Target, a helix-turn-helix transcriptional regulator from Micrococcales: MTTSKKLSDIELAIASVVRGELAKRRLSANAFASKLGLSQPALSAKLRGGTKFSIGELEAFASELGLSLSWVIMSAEKQLQRDPSAVYGLAADQRTDATDRRQEGEQENP

Starting nanobody, numbered sequentially along its chain: QVQLQESGGGLVQAGGSLRLSCAASGSVTSAYAMGWYRQAPGKQREFVAISYRSIILYAGSVKGRFTISRDNAKNTVYLQMNSLEPEDTAVYYCNVSTLTDDYWGQGTQVTVSA

The predicted pose of the binder on its target:
Amino acid sequence: MTTSKKLSDIELAIASVVRGELAKRRLSANAFASKLGLSQPALSAKLRGGTKFSIGELEAFASELGLSLSWVIMSAEKQLQRDPSAVYGLAADQRTDATDRRQEGEQENP
Amino acid sequence: QVQLQESGGGLVQAGGSLRLSCAASGSVTSAYAMGWYRQAPGKQREFVAISYRSIILYAGSVKGRFTISRDNAKNTVYLQMNSLEPEDTAVYYCNVSTLTDDYWGQGTQVTVSA
Repeated sequence: MTTSKKLSDIELAIASVVRGELAKRRLSANAFASKLGLSQPALSAKLRGGTKFSIGELEAFASELGLSLSWVIMSAEKQLQRDPSAVYGLAADQRTDATDRRQEGEQENP
Repeated sequence: QVQLQESGGGLVQAGGSLRLSCAASGSVTSAYAMGWYRQAPGKQREFVAISYRSIILYAGSVKGRFTISRDNAKNTVYLQMNSLEPEDTAVYYCNVSTLTDDYWGQGTQVTVSA
């Protein structure tokens, strides 16, 4: 018995929040998977919005980062109110540095 | 700063119902979530339910049996617990969260006998 269910807007926004917090803190998704009790492929699928995070996984995520599940939910809802389309595109990895983008130039500081 | 007072816990037989309440008082001026967590002896605290604006989420183990509701005028959150099972036995904690702060109640004991 197998179902493939499209994730809701809030579930996608939650994935975006998780990805963003890992990136902001410069944490590798691969290294972080074990902290959530997940394999690396399972975490990767969740971060891409392919499968949803369970509540237990979100609690573990929040606990590891000193956040609360409520904070994760509030951040996800705030993102939806500002730009609902952003969660469907799920941002590319932005772990390079504070300025993220180079126009023509040199690398940015880490 | 924020004080939380839970009530409504107690002893109930399996299949029964309880309704928990949690009133928040003090200085909460930003948008905030209210929710319920629980902790059984020897276990880590676990999420039960959260209400934030139009978003309501439940732990998988309670979905369909528990209902969270909220009265914003009274800064009060409720948890209606139906079809209670012995594994629901725990101390239930009220939580209020903003993007910067978490506040917790003292807890109320719920005991479900077989």

All structures and effects described here were predicted, and none came from measurement.

## Round 1: R53→K

R53→K in the binder's CDR2 improved predicted binding and became the baseline. Lysine kept arginine's packing and salt bridge with target E77 but lost the hydrogen bond to target Q81, and the pose shifted. These contacts did not explain the gain.

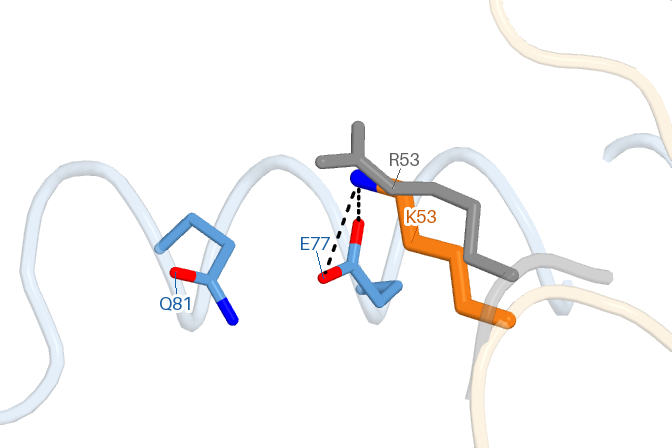
R53→K beside target E77 and Q81, with the old side chain gray, the new one orange and target residues blue. Here and below, any dashes link polar atoms that lie close in one sampled model; the text counts only contacts that most of the models share.

## Round 2: L99→F and D102→E

Together, L99→F and D102→E in CDR3 were predicted to be advantageous, and both were kept. Leucine had lain against target W71, M74 and S75, with a backbone hydrogen bond to W71; the larger phenylalanine rested on M74 and K78. The longer acid at binder position 102 grazed target S70 as well as S68, while binder I55 lost its packing with target I73. Neither mutation could be credited alone.

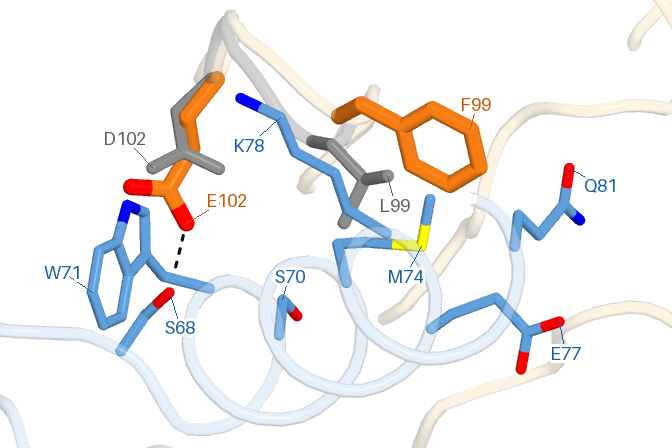
L99→F and D102→E near target S68, S70, W71, M74 and K78, with the old binder laid onto the new pose.

## Round 3: Y52→H

Y52→H in CDR2 greatly reduced predicted binding and was dropped. Like tyrosine, histidine packed against target M74 and E77. It even added a hydrogen bond to E77, and binder F99 gained a backbone hydrogen bond to target W71. The contacts left the loss unexplained, though the smaller, more polar ring may have covered the methionine less well.

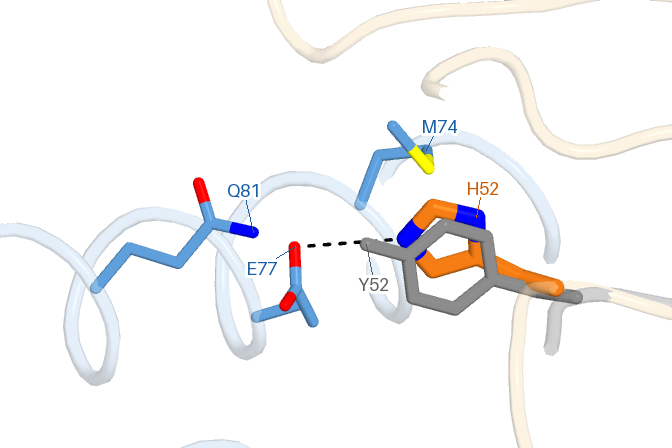
Y52→H with target M74, E77 and Q81.

## Round 4: N95→S

With N95→S in CDR3, predicted binding was essentially unchanged, and the baseline retained asparagine. The pose shifted, and the shorter serine had no stable contact with the target. Asparagine had only brushed target S70 in this baseline, so there was probably little to lose.

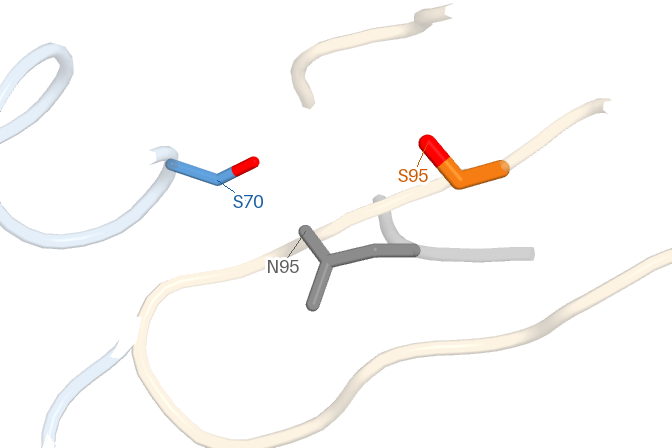
N95→S near target S70.

## Round 5: L57→F

L57→F in CDR2 was predicted to be tolerated but was not adopted. Both side chains sat against target I55 and I73, suggesting that this hydrophobic patch accepted an aliphatic or an aromatic partner without rewarding the extra bulk.

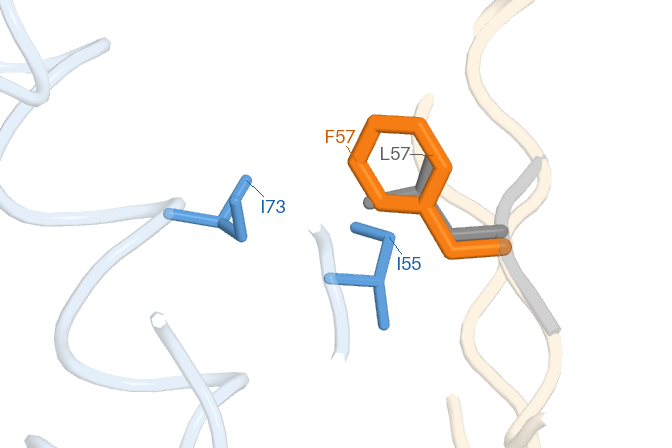
L57→F with target I55 and I73.

## Round 6: A31→L

A31→L in CDR1 left predicted binding about unchanged, and the baseline stood. Alanine had made no consistent contact, and leucine reached just far enough to graze target M74. Binder L57 meanwhile lost its packing against target I73.

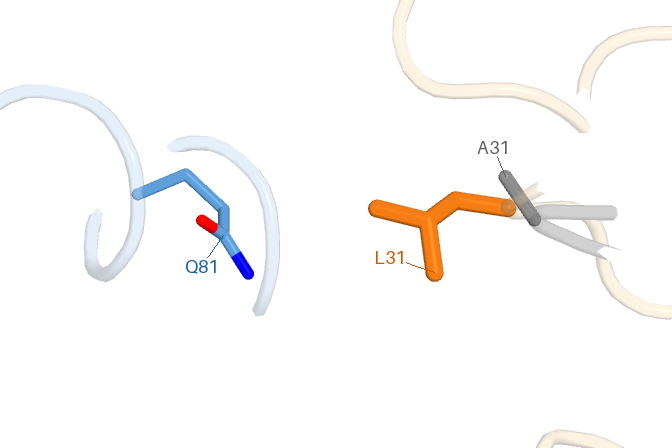
A31→L shown with target Q81.

## Round 7: Y52→N

Y52→N in CDR2 was predicted to be severely damaging, so tyrosine stayed. Its packing against target M74 and E77 gave way to glancing contacts with I73, M74 and E77. In the shifted pose, binder S54 met target I10 and hydrogen-bonded to target E77, without making up the loss. Taken with round 3, this suggested a need for a large aromatic ring.

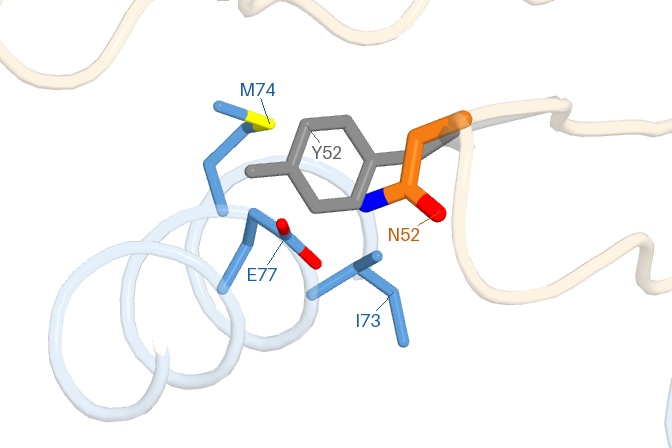
Y52→N near target I73, M74 and E77, with the old binder overlaid on the new pose.

## Round 8: A33→Y and T98→F

Combining A33→Y in CDR1 with T98→F in CDR3 sharply reduced predicted binding, and neither was kept. In the baseline, binder A33 packed against target M74 and binder T98 touched it lightly. The variant could not be placed reliably on the target, so its contacts were unknown. Crowding around M74 by one or both rings was a plausible cause.

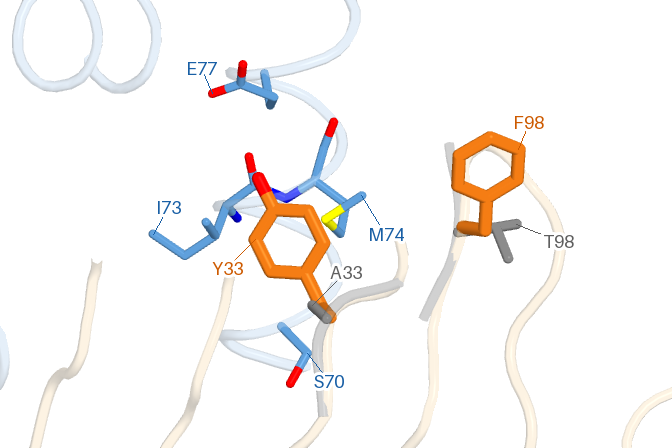
A33→Y and T98→F near target S70, I73, M74 and E77, with the variant laid onto the earlier design's pose.

## Round 9: I50→Y and T100→S

I50→Y in CDR2 and T100→S in CDR3 were jointly predicted to be damaging and were discarded. Tyrosine packed against target S70 as isoleucine had, and neither residue at binder position 100 held a contact. Tyrosine may have been too bulky, but the contacts offered no explanation and the two mutations were not separated.

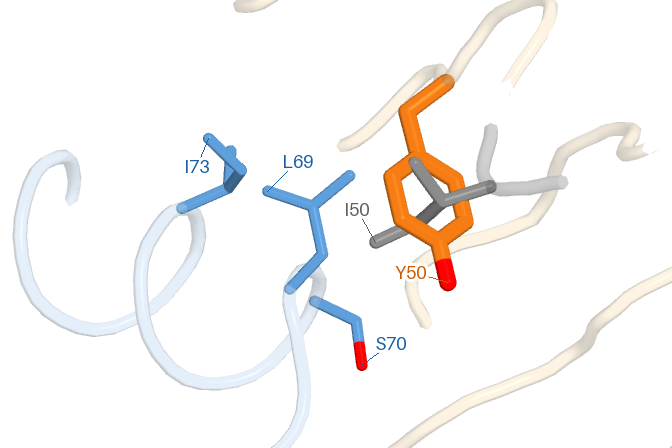
I50→Y with target L69, S70 and I73.

## Round 10: S97→A

After S97→A in CDR3, predicted binding improved, and this variant became the baseline. Serine had only skimmed target S70 and M74, whereas alanine packed against S70. A small nonpolar side chain probably fitted this spot better than a hydroxyl without a partner. The gain came even though binder K53 lost its salt bridge to target E77.

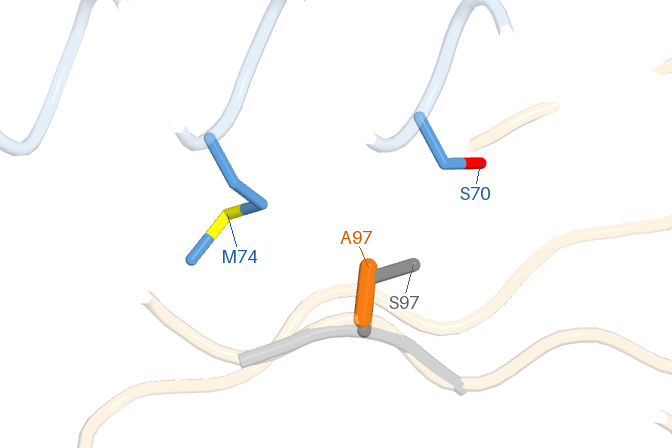
S97→A near target S70 and M74, with the old binder superposed on the new pose.

## Round 11: N95→G

N95→G in CDR3 reduced predicted binding and was rejected. In the new baseline, asparagine hydrogen-bonded to target S70; glycine made no lasting contact. The pose moved, and binder framework residue Y37 lost its packing with target S68 and its hydrogen bonds to the backbone of target L69 and S70. Binder K53 and I55 gained contacts with target E77, including the lysine's salt bridge, but these apparently did not compensate.

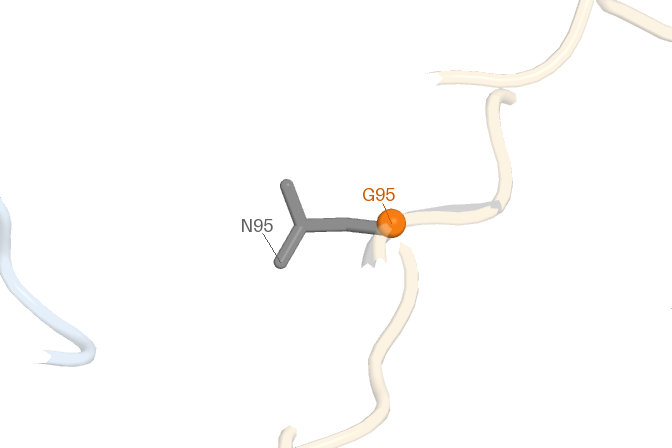
N95→G with the old binder laid onto the new pose and no target residue close enough to draw.

## Round 12: K53→L

K53→L in CDR2 was predicted to be tolerated, though the baseline kept lysine. By this stage lysine was only in marginal contact with target E77 and Q81, and leucine engaged neither. A positive charge here therefore seemed dispensable.

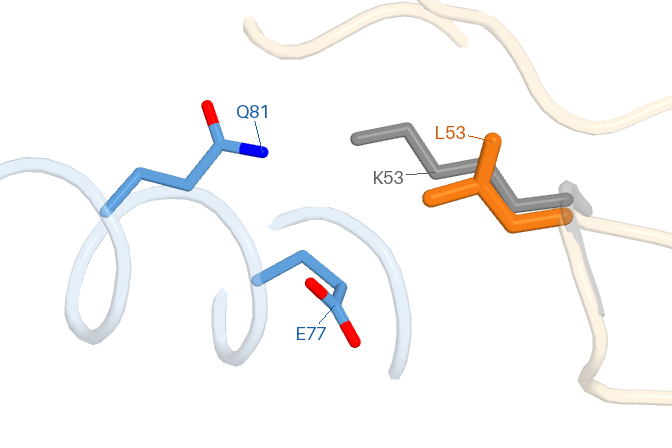
K53→L with target E77 and Q81.

## Round 13: A31→S and E102→D

A31→S in CDR1 together with E102→D in CDR3 strongly reduced predicted binding, and both were dropped. Serine still grazed target M74, and aspartate still hydrogen-bonded to target S68, but the pose shifted. Binder A33 and Y37 lost their packing with target M74 and S68, respectively, and binder Q44 lost its hydrogen bond to target S63. Binder I50 gained packing with target L69, as did binder I55 with target I73 and E77. The shorter acid may have drawn the binder out of position, although serine could not be ruled out as the cause.

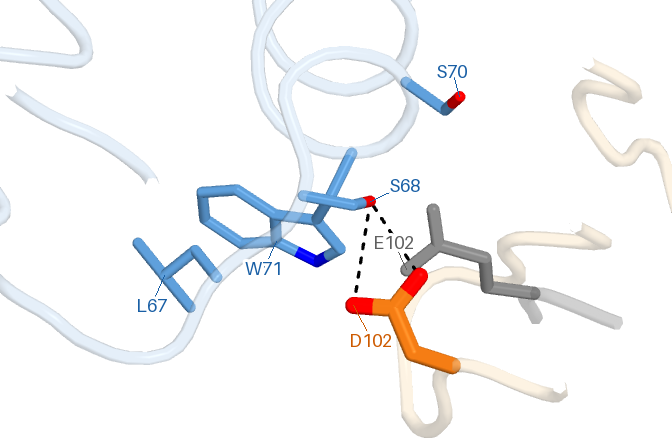
E102→D with target L67, S68, S70 and W71.

## Round 14: N95→D

N95→D in CDR3 was predicted to be damaging, and asparagine remained. Aspartate preserved the hydrogen bond to target S70, yet the pose shifted with the same trade as in round 11. Binder Y37 lost contacts with target S68, L69 and S70, while binder K53 and I55 engaged target E77. The neutral amide may have mattered mainly by supporting the pose that kept binder Y37 in place.

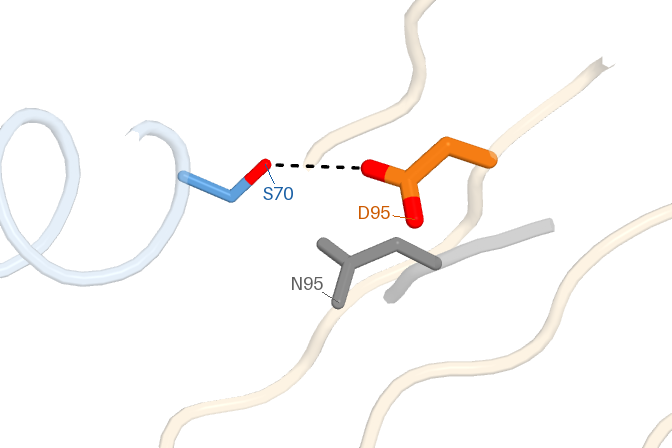
N95→D beside target S70.

## Round 15: A33→F and T100→M

With A33→F in CDR1 and T100→M in CDR3, predicted binding was greatly reduced, so the baseline stood. Phenylalanine reached target I73 in addition to M74, and methionine lost threonine's faint contact with target K78. In the altered pose, binder I50 met target L69, but binder E46 came near the like-charged target E59. As in round 8, a ring at binder position 33 was a likely cause, though it was never tested alone.

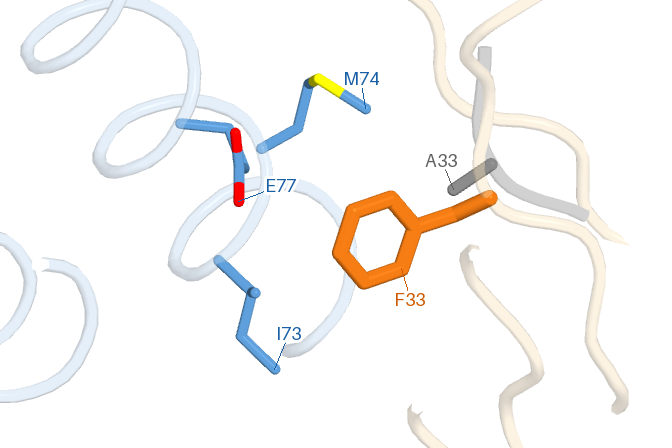
A33→F with target I73, M74 and E77.

## Round 16: T98→G

T98→G in CDR3 left predicted binding effectively unchanged and was not carried forward. Both residues merely brushed target M74, so the threonine side chain probably contributed little. Binder E46 again approached target E59, suggesting that this repulsion alone did not explain the previous round.

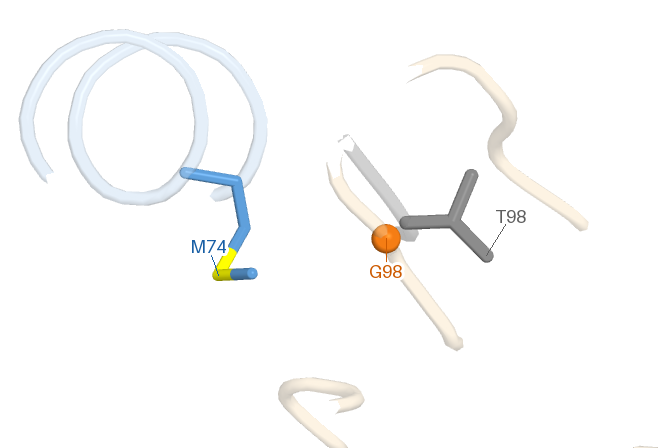
T98→G near target M74.

## Round 17: A31→L and T98→S

A31→L in CDR1 and T98→S in CDR3 were predicted to be tolerated as a pair, and the baseline was retained. Both positions stayed at the fringe of target M74. As the pose shifted, binder K53 regained its salt bridge to target E77, binder A97 lost its packing with target S70, and binder E46 neared target E59. These changes may have offset one another.

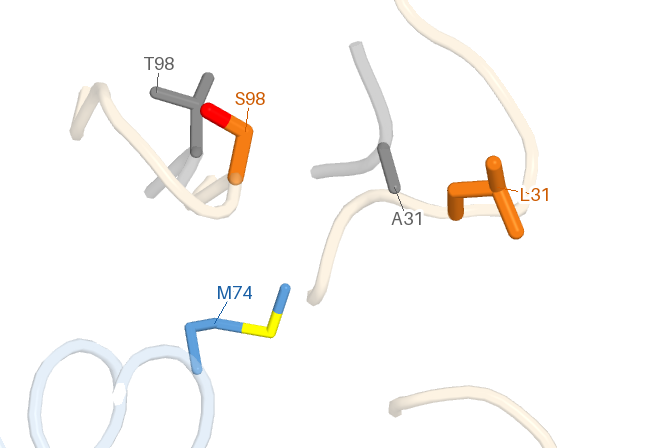
A31→L and T98→S with target M74.

## The final design and what the target wants

The best design came from round 10 and carried R53→K, S97→A, L99→F and D102→E. Its predicted binding was greatly improved over the start, and its interface was modelled with confidence.

Final sequence: QVQLQESGGGLVQAGGSLRLSCAASGSVTSAYAMGWYRQAPGKQREFVAISYKSIILYAGSVKGRFTISRDNAKNTVYLQMNSLEPEDTAVYYCNVATFTDEYWGQGTQVTVSA

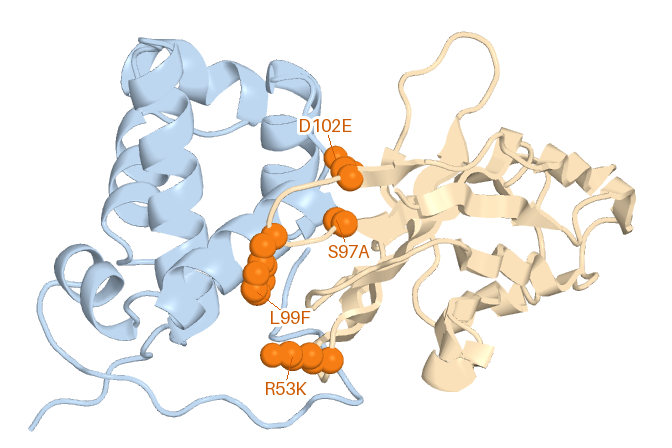
The whole final complex, with the target pale blue, the binder pale orange and side chains that differ from the start as orange spheres.

The predictions favored hydrophobic and aromatic cover for the target's helices. Binder Y52 and F99 both lay against target M74 and E77, with F99 extending to target K78 and Q81. Binder I50 covered target S70 and I73, and binder F47 covered target I55, E59 and L69. Either leucine or phenylalanine at binder position 57 suited target I55 and I73. Alanine was favored at binder positions 33 and 97, against target M74 and S70, respectively.

They also favored a set of hydrogen bonds, most of them around target S68 to S70. Binder Y37 bonded to target L69 and S70, binder N95 to target S70, and binder E102 to target S68, where binder W104 also packed. Binder Q44 added a bond to target S63.

The predictions argued against smaller polar replacements for binder Y52, and against glycine or aspartate in place of binder N95. Aromatic residues at binder position 33, tyrosine at 50 and aspartate at 102 were also suspect, though only from paired mutations. Binder positions 31, 53 and 98 each accepted some substitutions. Extra polar contacts with target E77 did not by themselves signal better predicted binding.